The target was a PIN-family toxin from a toxin-antitoxin system in Bdellovibrionales bacteria, and the sequence used may be just one domain of it. Its site for a 70-residue helical minibinder was a stretch of surface where helices and loops meet.

The target sequence: MIRAVVDTNITVSALLFGGLPLKVVQAALSKKFIWVTSPFLIEEAERVMSSDKFGLTAHEMKTLTSPIFSIAEIVIPTQTINAIPRCPADNRVLECAVEGKCTYIVSGDRRDLLVLKKFQNVDIITARQFMDRI

The starting binder: NLLMEILKLMKEYSESNREIMAEVLVNIYFIGDFEEARRLIERLKEKGVEEEALNILRELVEEIEREVEQ

Here is the predicted structure of the unmutated complex.
């Protein structure tokens, strides 16, 4: 079974806007792959969604997030990774993927994560590429 | 709110139109590439998307761009 971490912006885009990122969420809900996450990534997604620019109530936010976070496999990273010093949040994505023994990181971050292409045994790919492989 | 309005309207469109609309919103809220957002809106117009939806997207571009520039 494929195991993948999805970066926060793809997660939030999926839940708020739909589109291609939503297909990634739907694939996880349909058990086509295991969505791996961590407490940090859950909290980051909730923090991003709570931004005033989206105008969500707490109830609306909970309604959108509960389905995917209820089925995700939660890991607690034990290694500290500092491969991307300018973006600590991206290091948390790498730590989660390594701890979860993931095949893929699904990312839209062209500046830091996608530029790496691969970290250890984890391929860093776009949502489009991911949907083509599952 | 305009975001919630467009999210409701998007449900009435084809999957291909909804994907472009979502890409507009990504460019507004996450990338900050307002010119790309405008280009994608014109592409929706060429695909026959109704002016009601196009105008909401245009207003969002202007509103968020103004907030970022302050």
């Amino acid at each position: 079974m494929i195991r993948a971490v999805v970066d926060t912006n793809i997660t939030v885009s999926a839940l708020l806007f739909g589109g291609l990122p939503l297909k990634v969420v739907q694939a996880a809900l349909s058990k086509k792959f295991i969505w791996v996450t961590s407490p940090f990534l859950i909290e980051e997604a909730e923090r991003v969604m709570s931004s005033d620019k989206f105008g969500l109530t707490a109830h609306e936010m909970k309604t959108l997030t509960s389905p995917i976070f209820s089925i995700a496999e939660i890991v607690i990273p034990t290694q500290t990774i500092n491969a991307i010093p300018r973006c600590p949040a991206d290091n948390r994505v790498l730590e989660c993927a390594v701890e979860g023994k993931c095949t893929y990181i699904v990312s839209g971050d062209r500046r830091d994560l996608l530029v790496l292409k691969k970290f250890q045994n984890v391929d860093i790919i776009t949502a489009r590429q991911f949907m083509d492989r599952i | 709110n305009l975001l919630m309005e467009i999210l409701k309207l998007m449900k009435e469109y084809s999957e291909s139109n909804r994907e472009i609309m979502a890409e507009v919103l990504v460019n507004i809220y996450f990338i900050g590439d307002f010119e790309e957002a405008r280009r994608l809106i014109e592409r929706l117009k060429e695909k026959g998307v109704e002016e009601e939806a196009l105008n909401i997207l245009r207003e969002l571009v202007e509103e968020i761009e103004r907030e970022v520039e302050q």

On the target, the site's helices supplied Asn9, Val12, Ser13, Leu16, Phe17, Leu20, Lys23, Val48, Lys53, Phe54 and Arg128, while its loops added Asp7, Gly18, Gly19 and the run from Gly108 to Arg111. All structures and effects described here were computed, and none was measured in an experiment. Each variant was built on the working design, meaning the best binder so far, and compared with it.

The first variant was Phe30→Leu/Ile31→Glu, in the binder's second helix. The starting design had no reliable pose on the target, so neither old residue had known contacts. We'd expect this variant to bind more strongly than the start, and it became the working design.

Leu30 settled against the target's Asn9, Val12, Ser13 and Phe17, and Glu31 formed a hydrogen bond with that same Asn9. Leucine may have fitted the spot more easily than a rigid ring, and glutamate offered a hydrogen-bond acceptor that isoleucine lacks. Since the swaps came together, neither could take the credit alone.

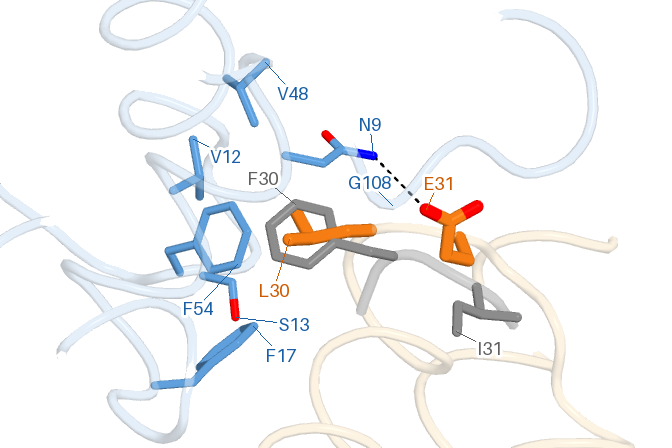
Phe30→Leu/Ile31→Glu near the target's Asn9, Val12, Ser13 and Phe17, with old side chains in gray, new ones in orange and target residues in blue. Each close-up shows one of several predicted models, with close polar atoms joined by dashes; the discussion ignores those that don't recur across predictions.

Leu3→Asp/Met10→Leu changed the first helix, where Leu3 grazed the target's Phe17 and Phe54, and Met10 grazed Phe17. Affinity probably sank far below the working design's, and the pair was dropped.

The variant could not be placed on the target with confidence. A charged aspartate is a poor neighbor for aromatic rings, which made it the natural suspect, though the swap at position 10 may have contributed.

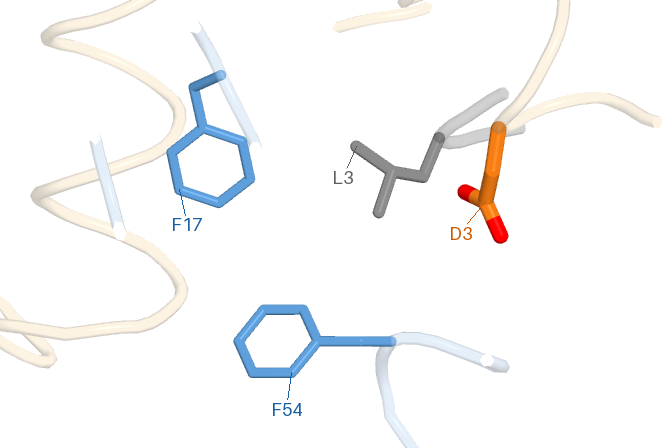
Leu3→Asp, overlaid on the working design's pose, beside the target's Phe17 and Phe54.

Next came Leu7→Ile/Glu15→Arg. Leu7, in the first helix, rested on the target's Phe17, while Glu15, in the second, made a salt bridge with the target's Lys23. Carrying these swaps, the binder was predicted to bind much worse, so neither was kept.

No dependable pose emerged. Arginine put a positive charge where the target's lysine had enjoyed a negative partner, and isoleucine, which branches close to the backbone, may have met Phe17 less well. Either could have been responsible.

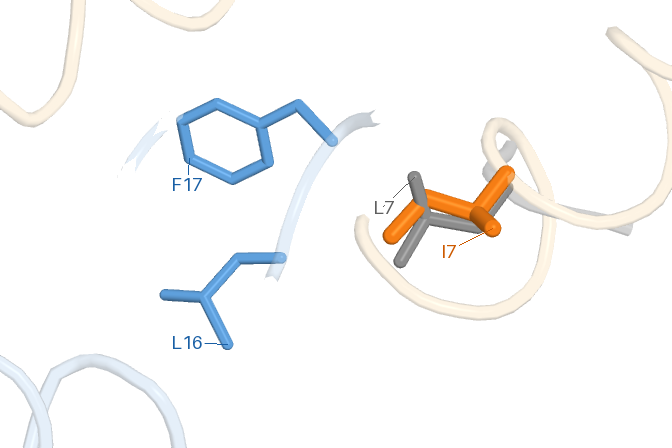
Leu7→Ile beside the target's Leu16 and Phe17.

Leu25→Asp/Tyr29→Asp altered successive turns of the second helix. Both old residues leaned on the target's Phe17, and Tyr29 also lay against Lys53 and Phe54, with a backbone hydrogen bond to Lys53. This variant was thought to leave the binder far less able to bind, and it was set aside.

Again the binder's position became uncertain. Aspartate is short, costly to strip of water and unfavorable in a helix, so the pair probably undid the greasy surface that had covered Phe17.

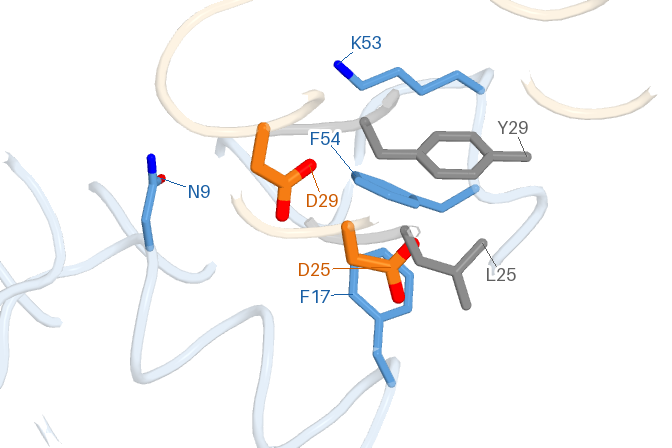
Leu25→Asp/Tyr29→Asp, overlaid on the working design's pose, near the target's Phe17, Lys53 and Phe54.

Glu36→Phe put an aromatic ring in the third helix, where the glutamate had no lasting contact with the target. We'd expect binding on par with the working design's, and the swap was not adopted here. The phenylalanine found no steady partner either, which likely explained the lack of effect.

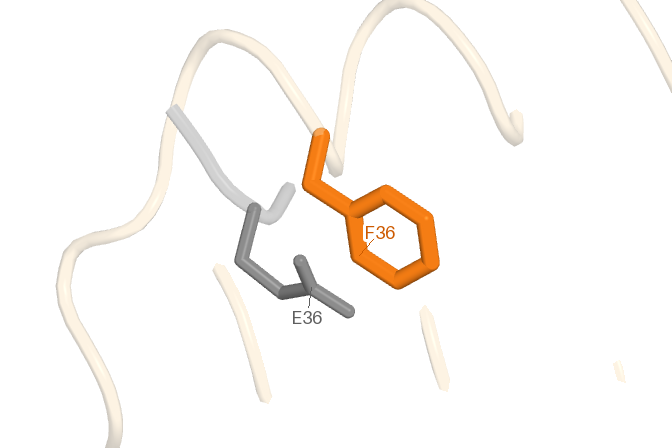
Glu36→Phe, with no target residue close enough to show.

Ala22→Ser/Leu25→Arg replaced second-helix residues that both sat against the target's Phe17. Affinity probably fell well below the working design's, and the variant was discarded.

The model offered no trustworthy pose. Both swaps made the surface facing Phe17 more polar, and position 25 had now been given each sign of charge in a losing pair. That suggested a need for nonpolar side chains here, although no swap was isolated.

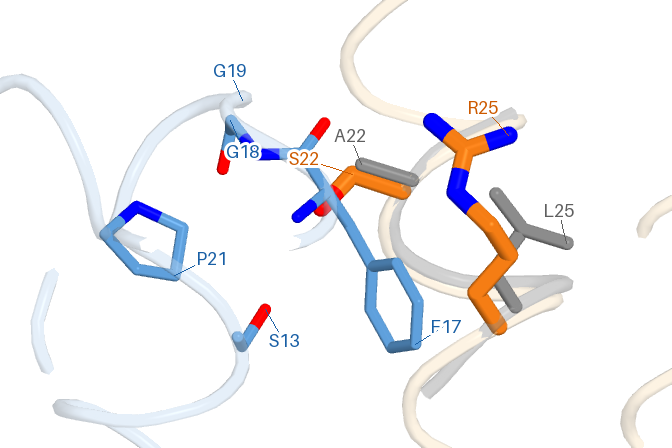
Ala22→Ser/Leu25→Arg, overlaid on the working design's pose, near the target's Ser13, Phe17, Gly18 and Gly19.

Leu7→Val/Glu15→Pro revisited the binder's leucine on Phe17 and its glutamate paired with Lys23. With these swaps, the binder was predicted to bind far worse, and the working design stayed as it was.

This variant also lacked a convincing pose. Valine has less reach than leucine, and proline tends to disrupt a helix. Both pairs tried at these positions had removed the acid and put a branch next to the backbone at position 7, so either change might have been the common cause.

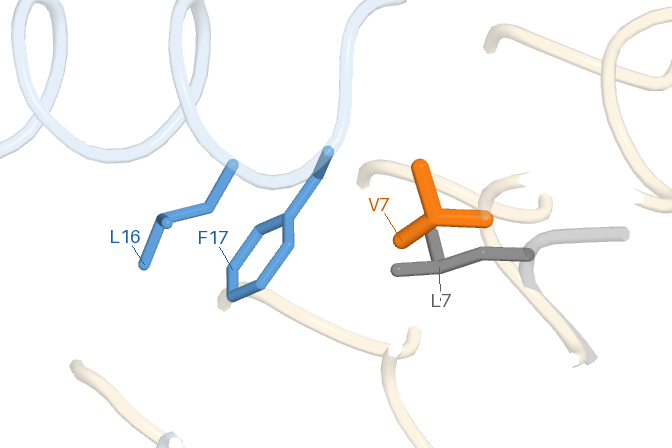
Leu7→Val beside the target's Leu16 and Phe17.

Ile64→Glu lay in the fourth helix, where the isoleucine had made no steady contact with the target. The swap was thought to leave the binder better able to bind, and it joined the working design.

Glu64 formed a salt bridge with the target's Lys53. With nothing else changed, the likely explanation was simple: a side chain that had offered the target nothing now complemented a nearby positive charge.

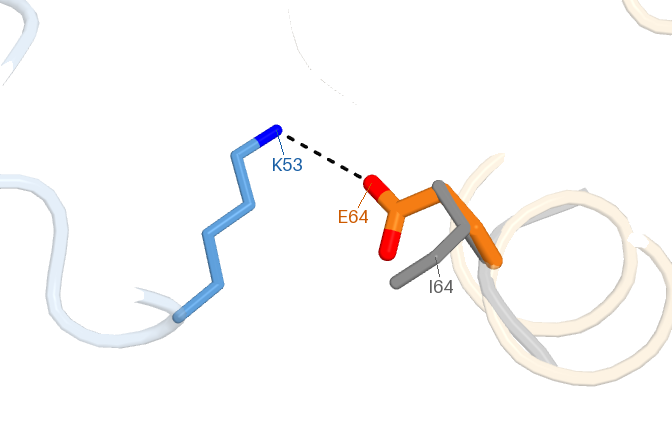
Ile64→Glu beside the target's Lys53.

Met4→Gln/Glu36→Phe combined a first-helix swap with another try at the third-helix ring. Neither old residue touched the target consistently. We'd expect stronger binding than the working design's, and both swaps were carried forward.

Gln4 brushed the target's Phe54, and Phe36 brushed its Arg110, whose flat charged group can associate with an aromatic ring. Such light contacts did not clearly explain the gain. Glu36→Phe had been neutral alone, but that was before Glu64 arrived, and Met4→Gln was never tried separately, so the credit remained undivided.

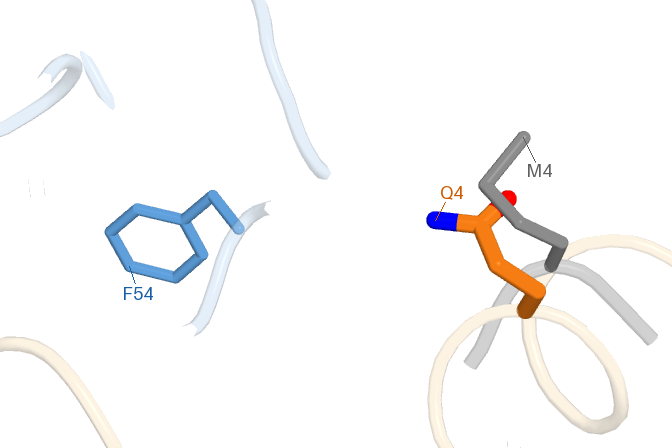
Met4→Gln beside the target's Phe54.

Val26→Ala trimmed a second-helix side chain that pressed on the target's Phe17. Affinity probably rose far above the working design's, and the alanine was kept.

Ala26 only skimmed the target's Ser13 and Phe17. Farther along the helix, the binder's Glu31 now packed against the target's Asn9, though it also came near the like-charged Asp7. Valine may have been a little too bulky, holding the helix off the surface, and alanine also favors helices more strongly. Less contact at one position could evidently go with a better predicted fit overall.

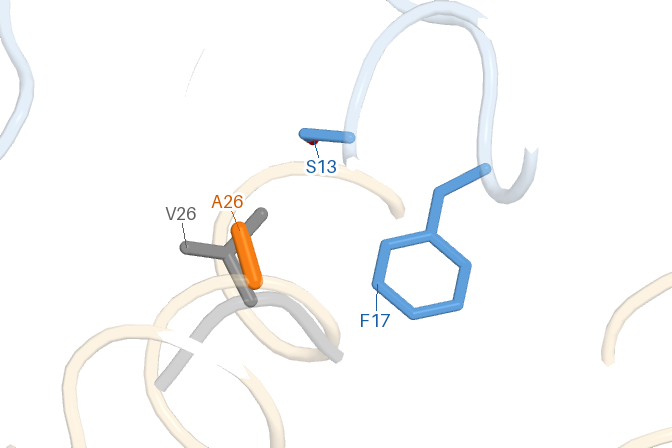
Val26→Ala beside the target's Ser13 and Phe17.

Glu19→Gln/Tyr29→Phe removed a charge and a hydroxyl from the second helix. Glu19 lay on the target's Gly19 and formed salt bridges with Lys23 and Arg128, while Tyr29 lay against Phe17, Lys53 and Phe54. Carrying both, the binder was predicted to bind much like the working design, which remained in place.

Gln19 lost the salt bridges but rested on the target's Gly19 and Leu20, and Phe29 kept the tyrosine's partners. Exposed salt bridges compete with water, so these may have been worth little, or the new packing may have made up for them.

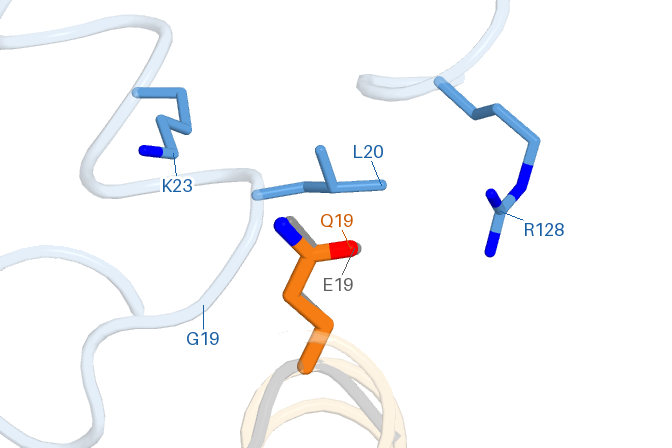
Glu19→Gln near the target's Gly19, Leu20, Lys23 and Arg128.

Tyr29→Phe was then made alone, at the same spot among the target's Phe17, Lys53 and Phe54. It was thought to leave the binder about as able to bind as before, and tyrosine stayed. Phenylalanine held the same contacts, suggesting that the ring did the work and the hydroxyl was dispensable.

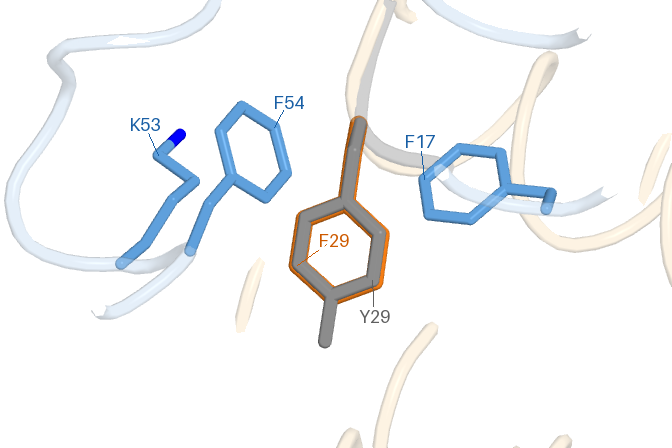
Tyr29→Phe among the target's Phe17, Lys53 and Phe54.

Glu46→Arg reversed a charge in the third helix, at a position with no regular target contact. We'd expect binding to be roughly unchanged, and the swap was not taken up. Arginine also stayed clear of the target, presumably too distant for its charge to matter.

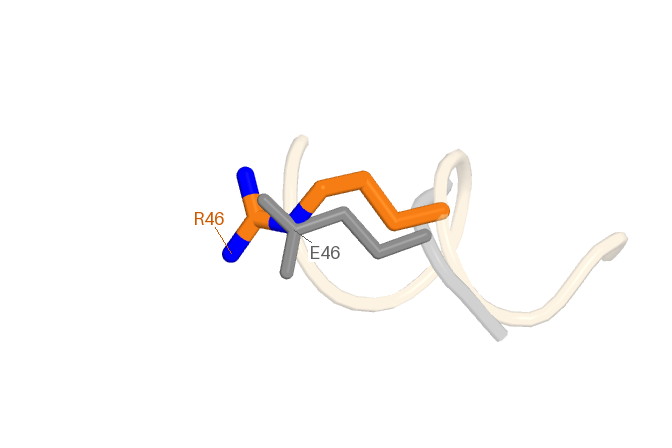
Glu46→Arg, with no target residue near enough to appear.

Met10→Arg replaced the first-helix methionine that lightly touched the target's Phe17. Affinity probably dropped below the working design's, so methionine was retained.

Arg10 packed on Phe17 and hydrogen-bonded to its backbone, so the contacts alone did not explain the loss. Leucine here had also been part of a losing variant. Perhaps methionine's flexible, unbranched and uncharged chain suited this edge of the interface particularly well.

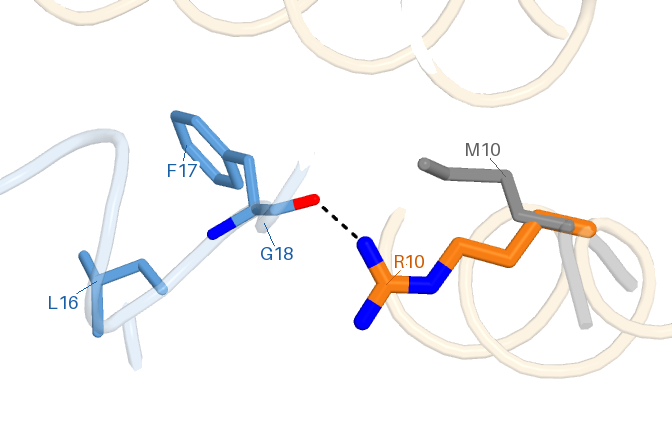
Met10→Arg near the target's Leu16, Phe17 and Gly18.

Ala22→Arg/Asp33→Asn paired a second-helix swap with one in the following loop. Ala22 sat on the target's Phe17, and Asp33 just reached its Arg110 and Arg111. With this pair, the binder was predicted to bind much worse, and it was rejected.

Arg22 hydrogen-bonded to the backbone of the target's Phe17 and spread over Phe17, Gly18 and Gly19, while Asn33 lost touch with the target. Elsewhere, the binder's Glu19 gained a hydrogen bond to the Leu20 backbone and its Glu23 a salt bridge with Arg110. However, its Leu3 came off Phe54, its Leu7 came off Phe17 and its Glu15 parted from Lys23. The long arginine may have pushed the binder out of position, though removing an acid near the target's arginines could also have hurt.

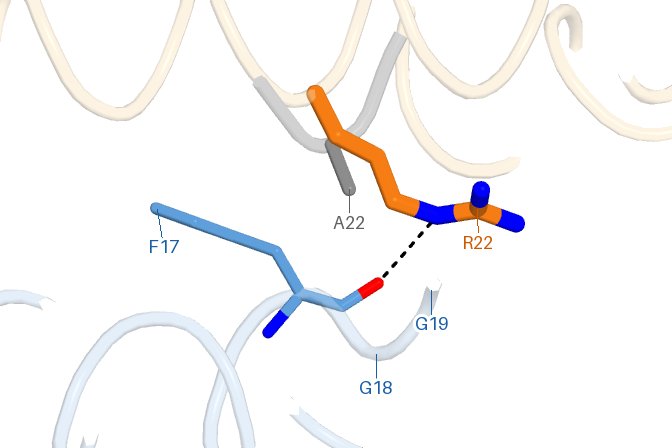
Ala22→Arg near the target's Phe17, Gly18 and Gly19.

Leu2→Lys added a charge near the beginning of the first helix, where the leucine had no stable target contact. The binder was thought to remain about as able to bind, and leucine was left in place. Lysine made no lasting contact either, as would be expected outside the interface.

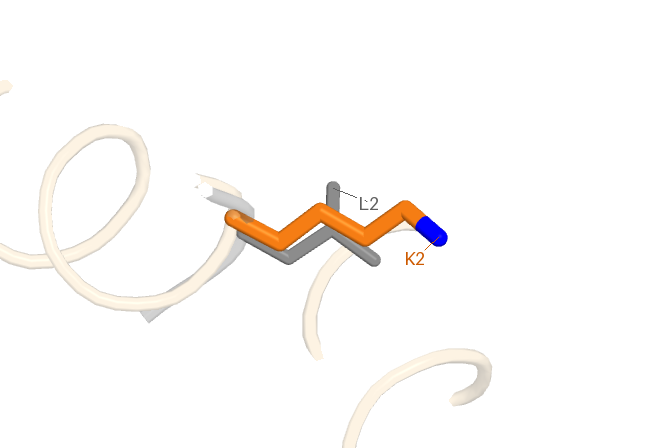
Leu2→Lys, with no target residue in range to be drawn.

Ser16→Glu/Phe36→Tyr changed a second-helix serine that had no steady partner and the third-helix ring, which by now rested on the target's Arg110. We'd expect binding comparable to the working design's, and neither swap was carried on. Glu16 found nothing to hold, and Tyr36 stayed on Arg110, so either ring seemed able to serve.

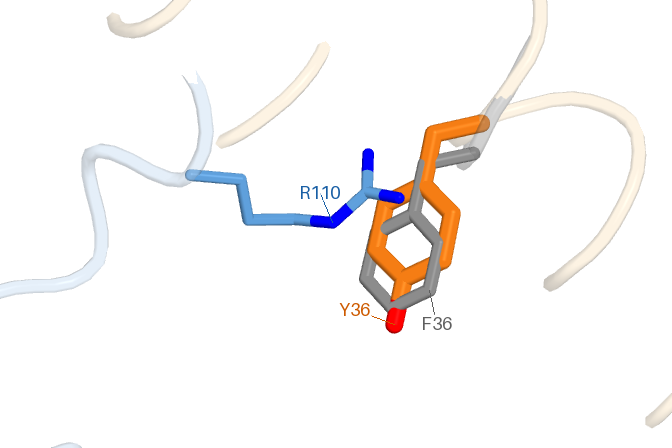
Phe36→Tyr beside the target's Arg110.

Leu9→Ile exchanged isomers at a first-helix position with no persistent target contact. Affinity probably stayed level with the working design's, and leucine remained. Isoleucine did not engage the target either, which likely accounted for the tie.

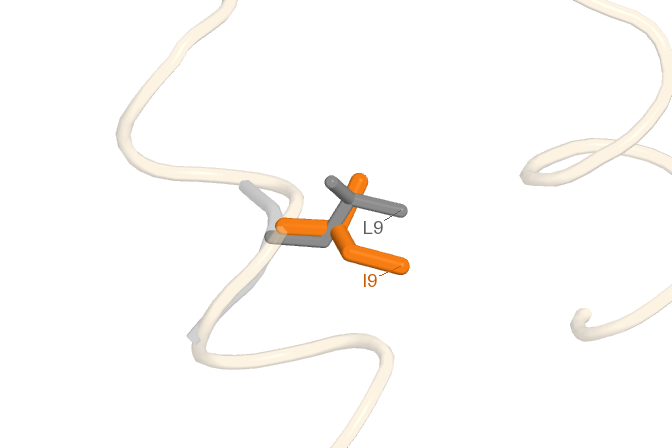
Leu9→Ile, with no target residue close enough to show.

The best design overall carried Met4→Gln/Val26→Ala/Phe30→Leu/Ile31→Glu/Glu36→Phe/Ile64→Glu. It had a confidently modelled interface and was predicted to bind far better than the start.

Its sequence: NLLQEILKLMKEYSESNREIMAEVLANIYLEGDFEFARRLIERLKEKGVEEEALNILRELVEEEEREVEQ

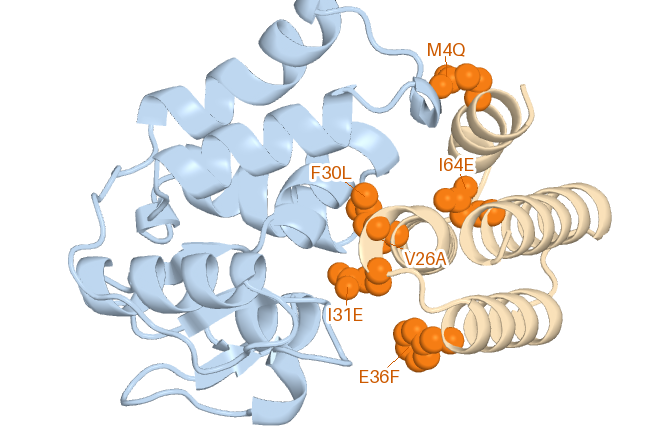
The final complex, with the target in pale blue, the binder in pale orange and side chains that differ from the start as orange spheres.

Above all, the predictions favored a close nonpolar fit around the target's Phe17. The binder's Leu7, Ala22, Leu25, Tyr29 and Leu30 supplied it, with Leu3 and Tyr29 covering the target's Phe54. Position 29 accepted either tyrosine or phenylalanine, while position 26 did much better with alanine than with valine. Methionine remained the preferred choice at position 10.

Around that patch, the favored design set glutamates against the target's polar and basic groups: Glu31 on Asn9, Glu64 on Lys53, Glu15 on Lys23 and Glu19 on Lys23 and Arg128, although glutamine appeared acceptable at position 19. An aromatic ring at position 36 lay on the target's Arg110. Some like charges remained close, with the binder's Glu31 near the target's Asp7 and Asp109, and its Arg39 near Arg110.

The predictions argued against putting charge or extra bulk on the face that meets Phe17, even when a larger side chain offered a new hydrogen bond. They also disfavored the variants that replaced Leu7 and Glu15 together. Swaps at binder positions that stayed away from the target, such as 2, 9, 16 and 46, made little predicted difference.